Editing a nanobody against ribosomal protein bL27

A phenylalanine, flanked by a glycine and an arginine, is the landmark of the surface we are looking at. It belongs to our target, the large ribosomal subunit protein bL27. Every structure and binding effect here is computed, and none is measured.

The target reads: MAHKKAGGSSRNGRDSEGRRLGVKKFGGEIVVSGNIILRQRGTKYHPGANVGLGKDHTIFATTPGNVKFHKGFRGRMFVSVVAEA

Our starting nanobody reads: QVQLQESGGGLVQAGGSLRLSCTASGRTSGIYLMGWFRQAPGKEREFVATVSSSVDYTDYADSVKGRFTISRDNAKNTVYLQMNSLKPEDTAVYYCAAMRGGYRDSEPVESYWGQGTQVTVSS

Predicted complex (target, then binder):
Amino acid sequence: MAHKKAGGSSRNGRDSEGRRLGVKKFGGEIVVSGNIILRQRGTKYHPGANVGLGKDHTIFATTPGNVKFHKGFRGRMFVSVVAEA
Amino acid sequence: QVQLQESGGGLVQAGGSLRLSCTASGRTSGIYLMGWFRQAPGKEREFVATVSSSVDYTDYADSVKGRFTISRDNAKNTVYLQMNSLKPEDTAVYYCAAMRGGYRDSEPVESYWGQGTQVTVSS
């Protein structure tokens, strides 16, 4: 599957011939606005601080900073960006 | 310290509507979720709805989907719960909650709770 910029839902989360799912940035990794942190089919990971959630459930940074994976509400997993001061 | 102030509870007939409000003050930087829980007499506190502080992401308990709507006004650090088509089983104390922190492995996730507001739905 060729890399695509689009977050279109018609390609959903198929792995071998569709869009690649998974974590694209690890915890602690530095990101800038617009960086994709992970792609997922549903909301296995929920948006925390300083990230956006696309219609295809992609989580992306909305501000520069460090990626943090953390457990939050109802024991669900969240992804945040710790903004640099 | 995050302080949460709820308002909007009261008595309403079944089928009616109420709108709850909750305003956060204090160290609101780092809050990533706000939401509502409820507790009926003799029952455990249960999840109702949440909204992300940075995006339009919402989640609802199955028992309230289609009837309740959570929203936020980030400029006022306020979340709202619009409750429509109320039923007697929605009777409970409704608590506002906020989740803060947990960004580093050593940082705990901190939960903050309001004092609660009573909602009573009469049949």

We number sequentially along each chain, without an antibody numbering scheme. Each mutant is built on the best design so far and compared with it.

1. We begin in the binder's CDR3, changing glycine 101 to valine. The starting design has no reliable pose, so the glycine has no contacts to describe. The edit is predicted to make the nanobody bind far better, and we keep it. Val101 rests against the target's Lys68 and His70, probably supplying a nonpolar contact while stiffening the loop.

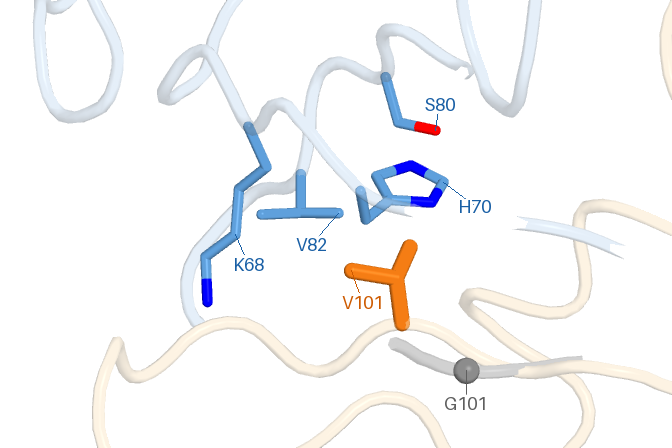
Glycine 101 to valine near target Lys68 and His70, with the old side chain gray, the new one orange and target residues blue. Each close-up shows one of several predicted models, with close polar atoms joined by dashes; the text counts only contacts that most of the models share.

2. Next come tyrosine 57 to leucine in CDR2 and glycine 102 to tryptophan in CDR3. The tyrosine lies against target His46, Pro47 and Phe78, and the glycine's backbone hydrogen-bonds to Lys68. In this mutant, the predicted interaction is greatly weakened. No dependable pose remains; the lost ring or the added bulk could be responsible.

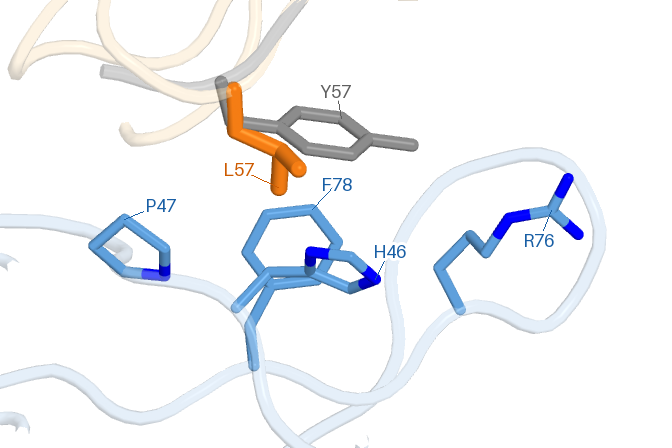
Tyrosine 57 to leucine, overlaid on the earlier pose, with target His46, Pro47 and Phe78.

3. Now we change isoleucine 31 to methionine, serine 52 to arginine and tyrosine 103 to histidine, one in each CDR. The first two graze target Ala49 and Pro47, respectively, while the tyrosine contacts Val82, Ala83 and Glu84 and bonds through its backbone to Lys68. Here the edits sharply lower predicted binding. The pose becomes uncertain, and we cannot single out a cause.

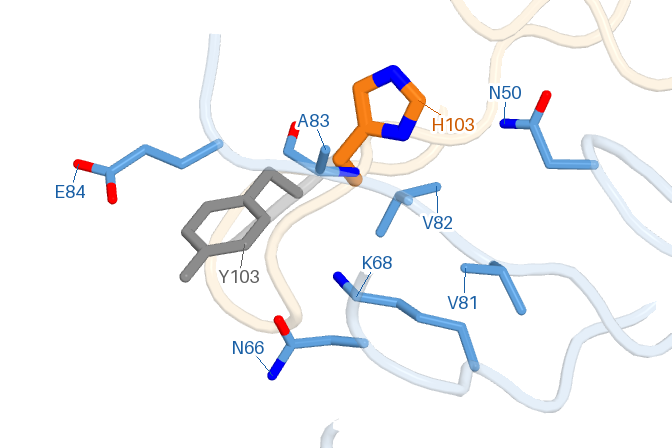
Tyrosine 103 to histidine, overlaid on the earlier pose, with target Lys68, Val82, Ala83 and Glu84.

4. We try aspartate 56 to tyrosine in CDR2, with valine 101 to leucine and glycine 102 to tryptophan. The aspartate hydrogen-bonds to the target's Leu53 backbone, and the other two sit by Lys68. These edits make the binder worse in the prediction. Tyr56 touches target Pro47, Gly52 and Leu53 without that bond, and Leu101 also reaches Val82. The extra contact may not repay the hydrogen bonds lost here and elsewhere.

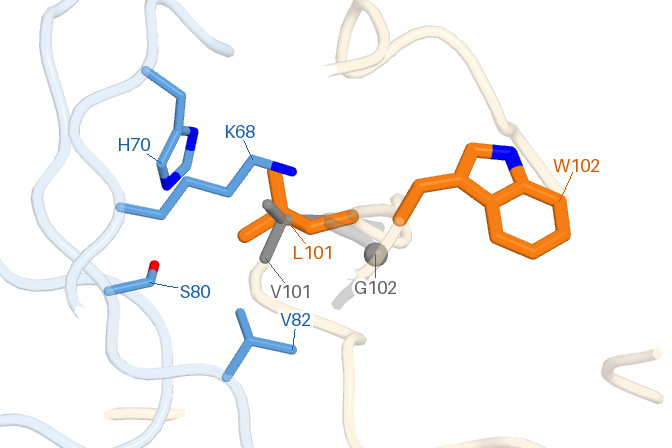
Valine 101 to leucine and glycine 102 to tryptophan, with target Lys68, His70 and Val82.

5. In CDR1, we change tyrosine 32 to tryptophan and leucine 33 to tyrosine. The old tyrosine nestles among target Gly48, Ala49, His70 and Phe78, hydrogen-bonding to His70 and the Lys71 backbone; the leucine touches Gly72, Phe73 and Phe78. In this mutant, the modelled interaction is weakened. Trp32 loses those bonds and Tyr33 retains only Phe73, so perhaps the larger rings fit poorly together.

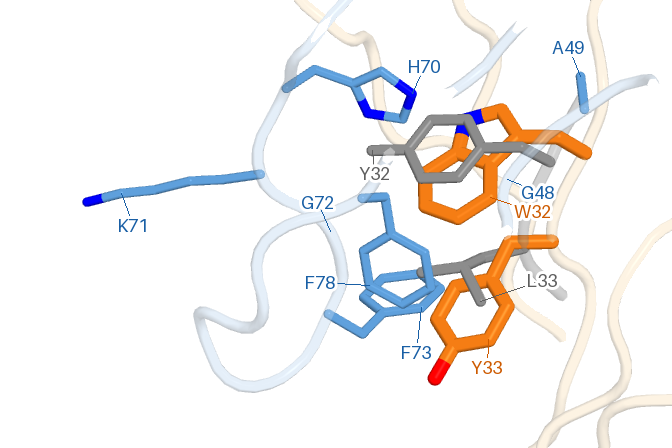
Tyrosine 32 to tryptophan and leucine 33 to tyrosine, with target His70, Phe73 and Phe78.

6. We change that same tyrosine 32 to phenylalanine, with arginine 104 to threonine and aspartate 105 to proline in CDR3. Both CDR3 residues engage target Lys68, the arginine through its backbone and the aspartate through a salt bridge. Here the edits raise predicted binding, and all three go forward. Phe32 keeps the ring's packing, suggesting the hydroxyl is dispensable. Thr104 barely reaches the target, while Pro105 meets Asn66, Val82 and Glu84, makes a backbone bond to Lys68 and may steady the loop.

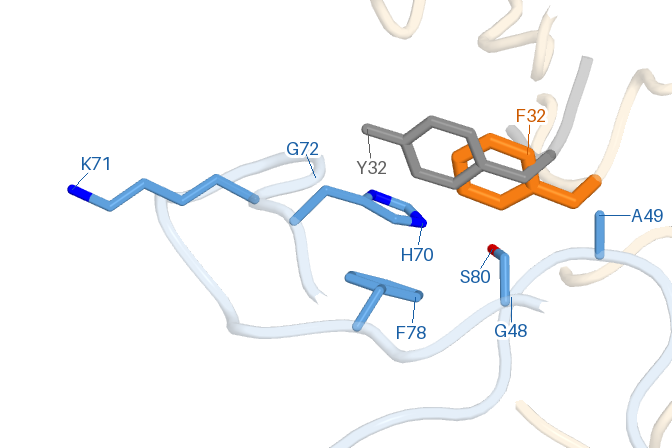
Tyrosine 32 to phenylalanine, with target Gly48, Ala49, His70 and Phe78.

7. Now take phenylalanine 32 to serine, leucine 33 to phenylalanine and, in CDR3, methionine 99 to tyrosine. The leucine touches target Phe73 and Phe78, the methionine Gly72 and Phe73, and the ring sits as just described. The edits are expected to make the nanobody bind far worse. No convincing pose survives; plausibly we have emptied one niche and crowded its neighbor.

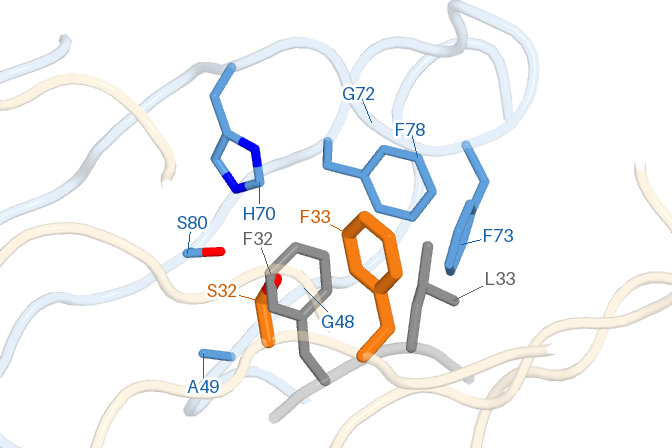
Phenylalanine 32 to serine and leucine 33 to phenylalanine, with target His70, Phe73 and Phe78.

8. We change serine 54 to threonine in CDR2, and threonine 104 to arginine. The serine only brushes target Val51, and the threonine Val82 and Ala83. In this mutant, the predicted interaction is roughly preserved, and the best design so far stands. Thr54 gains a hydrogen bond to the target's Gly48 backbone, while Arg104 hardly touches Val82. Both positions seem peripheral.

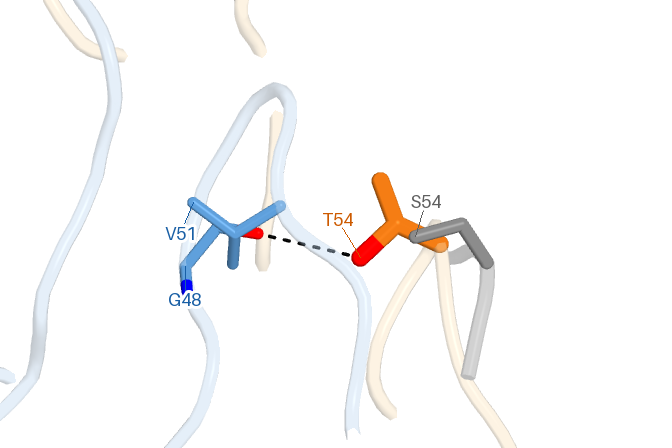
Serine 54 to threonine, with target Gly48 and Val51.

9. Next are leucine 33 to alanine and methionine 99 to leucine, both in contact with target Phe73. Here the pair raises computed binding, and we keep both. Ala33 still touches Phe73 but gives up Phe78, and Leu99 holds the methionine's contacts. The binder's Phe32 now reaches target Lys71 and Gly72, and its Ser52 reaches Phe78. More compact side chains may let the surfaces settle closer.

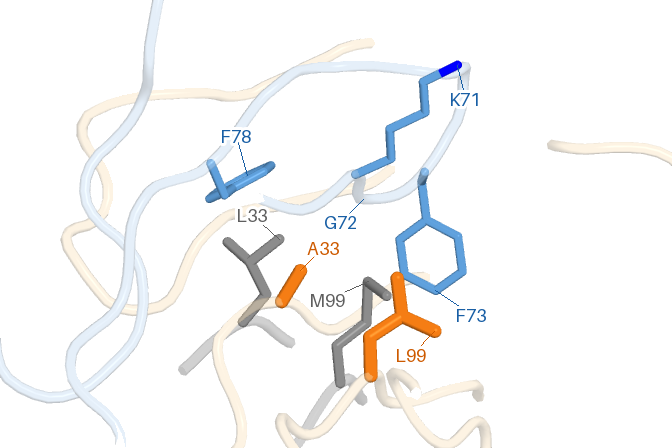
Leucine 33 to alanine and methionine 99 to leucine, with target Gly72, Phe73 and Phe78.

10. We try phenylalanine 32 to tryptophan and alanine 33 to serine. The ring lies among target Gly48, His70, Lys71, Gly72 and Phe78, and the alanine against Phe73. The edits make predicted binding far worse. Trp32 trades Lys71 for Ala49, Ser33 stays on Phe73, and CDR2 loses contacts. An oversized ring, or a hydroxyl in nonpolar surroundings, could explain this.

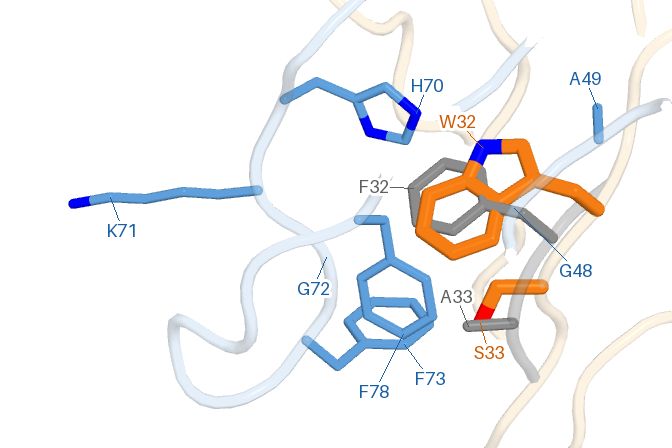
Phenylalanine 32 to tryptophan and alanine 33 to serine, with target His70, Phe73 and Phe78.

11. Now we change threonine 50 to methionine in CDR2, and valine 101 to alanine. They touch target Phe73 and His70, respectively. In this mutant, the computed interaction is greatly weakened. Both contacts persist, and Ala101 adds a backbone bond to Lys68, so these contacts explain little. Methionine may crowd its site, or alanine may fill too little.

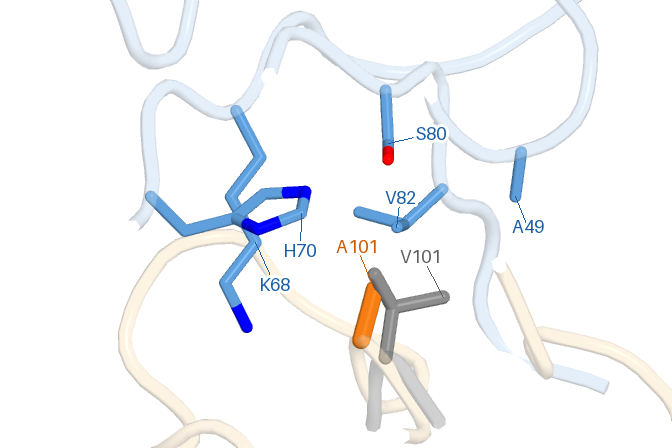
Valine 101 to alanine, with target Lys68 and His70.

12. We combine glycine 30 to proline in CDR1, serine 54 to glutamate and glycine 102 to alanine. The glycines skim target Ala49 and Val82, respectively, and the serine now rests on Pro47. Here the edits steeply lower predicted binding. Pro30 presses on Ala49, Glu54 loosens from Pro47, and Ala102 still only skims Val82. Replacing glycines may strain the loops, though the new charge could also matter.

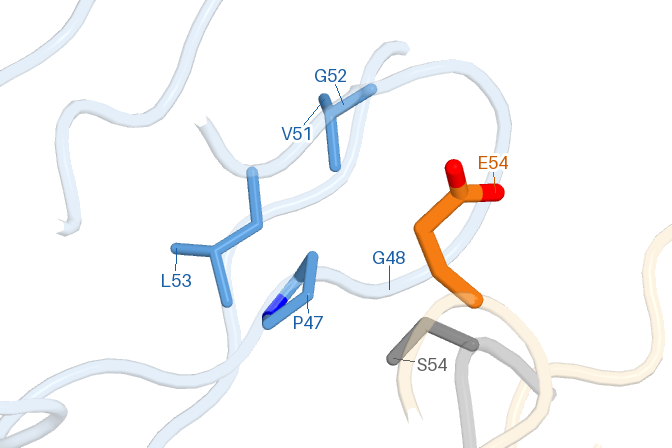
Serine 54 to glutamate, with target Pro47, Gly48 and Val51.

13. Next come phenylalanine 32 to aspartate, leucine 99 to isoleucine and, in CDR3, proline 108 to threonine. The ring sits by target His70 and Phe78, the leucine on Gly72 and Phe73, and the proline faintly meets Lys68. The nanobody is predicted to bind far worse. Ile99 keeps its contacts and Thr108 has no lasting ones. Asp32 bonds to the target's Ala49 backbone but loses Lys71, Gly72 and Phe78; charge probably substitutes poorly for a ring.

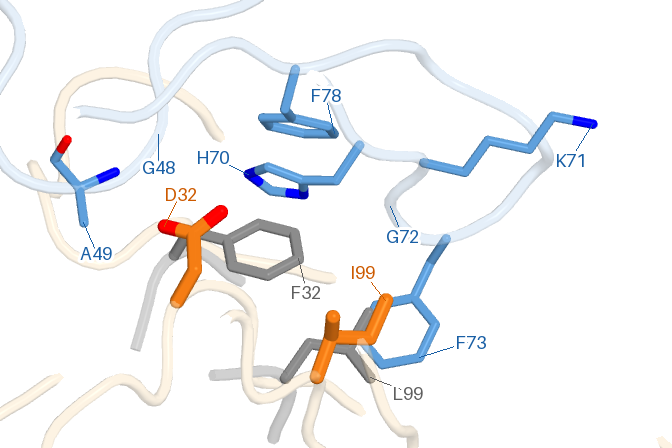
Phenylalanine 32 to aspartate and leucine 99 to isoleucine, with target Ala49, His70, Phe73 and Phe78.

14. In CDR3, we change alanine 97 to asparagine and leucine 99 to asparagine, both sitting against target Phe73. In this mutant, the expected interaction is weakened. Neither asparagine holds a contact, and the binder's Ala33 and Thr50 also leave Phe73. Polar amides likely make poor company for that ring.

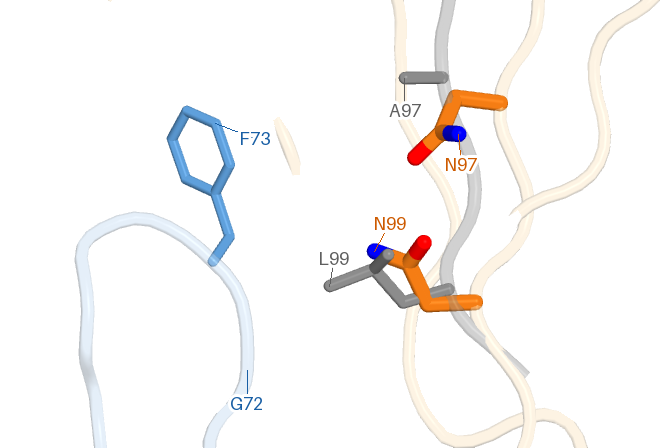
Alanine 97 and leucine 99 to asparagine, with target Gly72 and Phe73.

15. We change valine 101 to serine alone, where the valine leans on target His70. Here the edit greatly lowers predicted binding. Ser101 makes a backbone bond to Lys68 but leaves His70, suggesting that the valine's nonpolar bulk matters more than that bond.

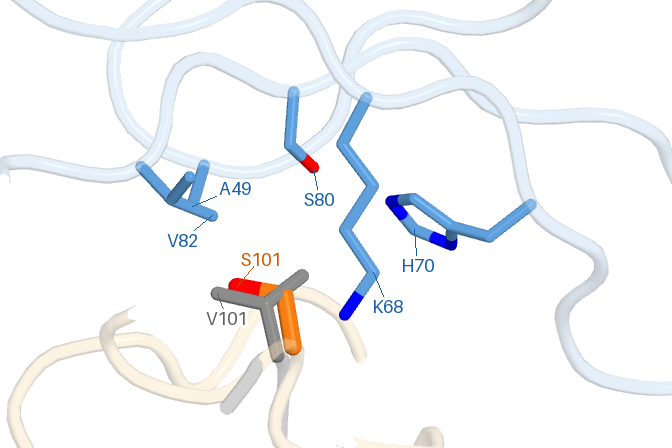
Valine 101 to serine, with target Lys68 and His70.

16. We change glycine 102 to lysine, where the glycine just grazes target Val82. The edit makes the nanobody bind worse in the prediction. Lys102 makes a backbone bond to target Lys68, while binder contacts with Asn66, Arg76 and Phe78 disappear. Every mutant replacing this glycine fares worse, so the loop may need its flexibility.

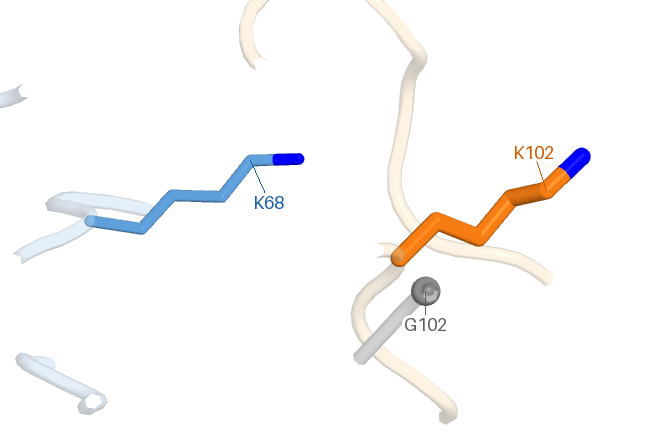
Glycine 102 to lysine, with target Lys68.

Our best design overall is mutant 9, carrying Phe32, Ala33, Leu99, Val101, Thr104 and Pro105. It has a confidently modelled interface and is predicted to bind far better than the start.

Its sequence is: QVQLQESGGGLVQAGGSLRLSCTASGRTSGIFAMGWFRQAPGKEREFVATVSSSVDYTDYADSVKGRFTISRDNAKNTVYLQMNSLKPEDTAVYYCAALRVGYTPSEPVESYWGQGTQVTVSS

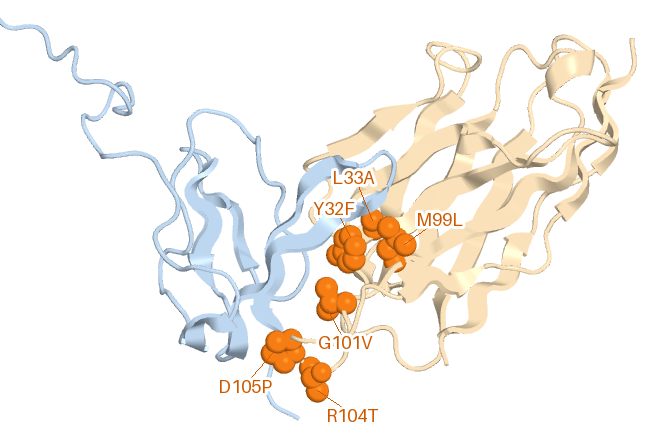
The whole final complex, target pale blue and binder pale orange, with side chains that differ from the start as orange spheres.

So what does this target want? The predictions favor a mostly nonpolar cradle for its Phe73, built from binder Ala33, Phe37, Thr50, Ala97 and Leu99. They favor phenylalanine at binder position 32, between target His70 and Phe78, and valine at 101 against His70, followed by glycine. Around that core, the binder's Asp56 hydrogen-bonds to target His46, Tyr57 lies against His46 and Arg76, Asp59 forms a salt bridge with Arg74, and Pro105 meets Asn66.

The predictions disfavor serine at 101 and lysine at 102. Less certainly, since these edits come in groups, they disfavor tryptophan or small polar residues at 32, rings at 33, and polar side chains facing Phe73. They favor a snug nonpolar fit over added bulk or an extra hydrogen bond.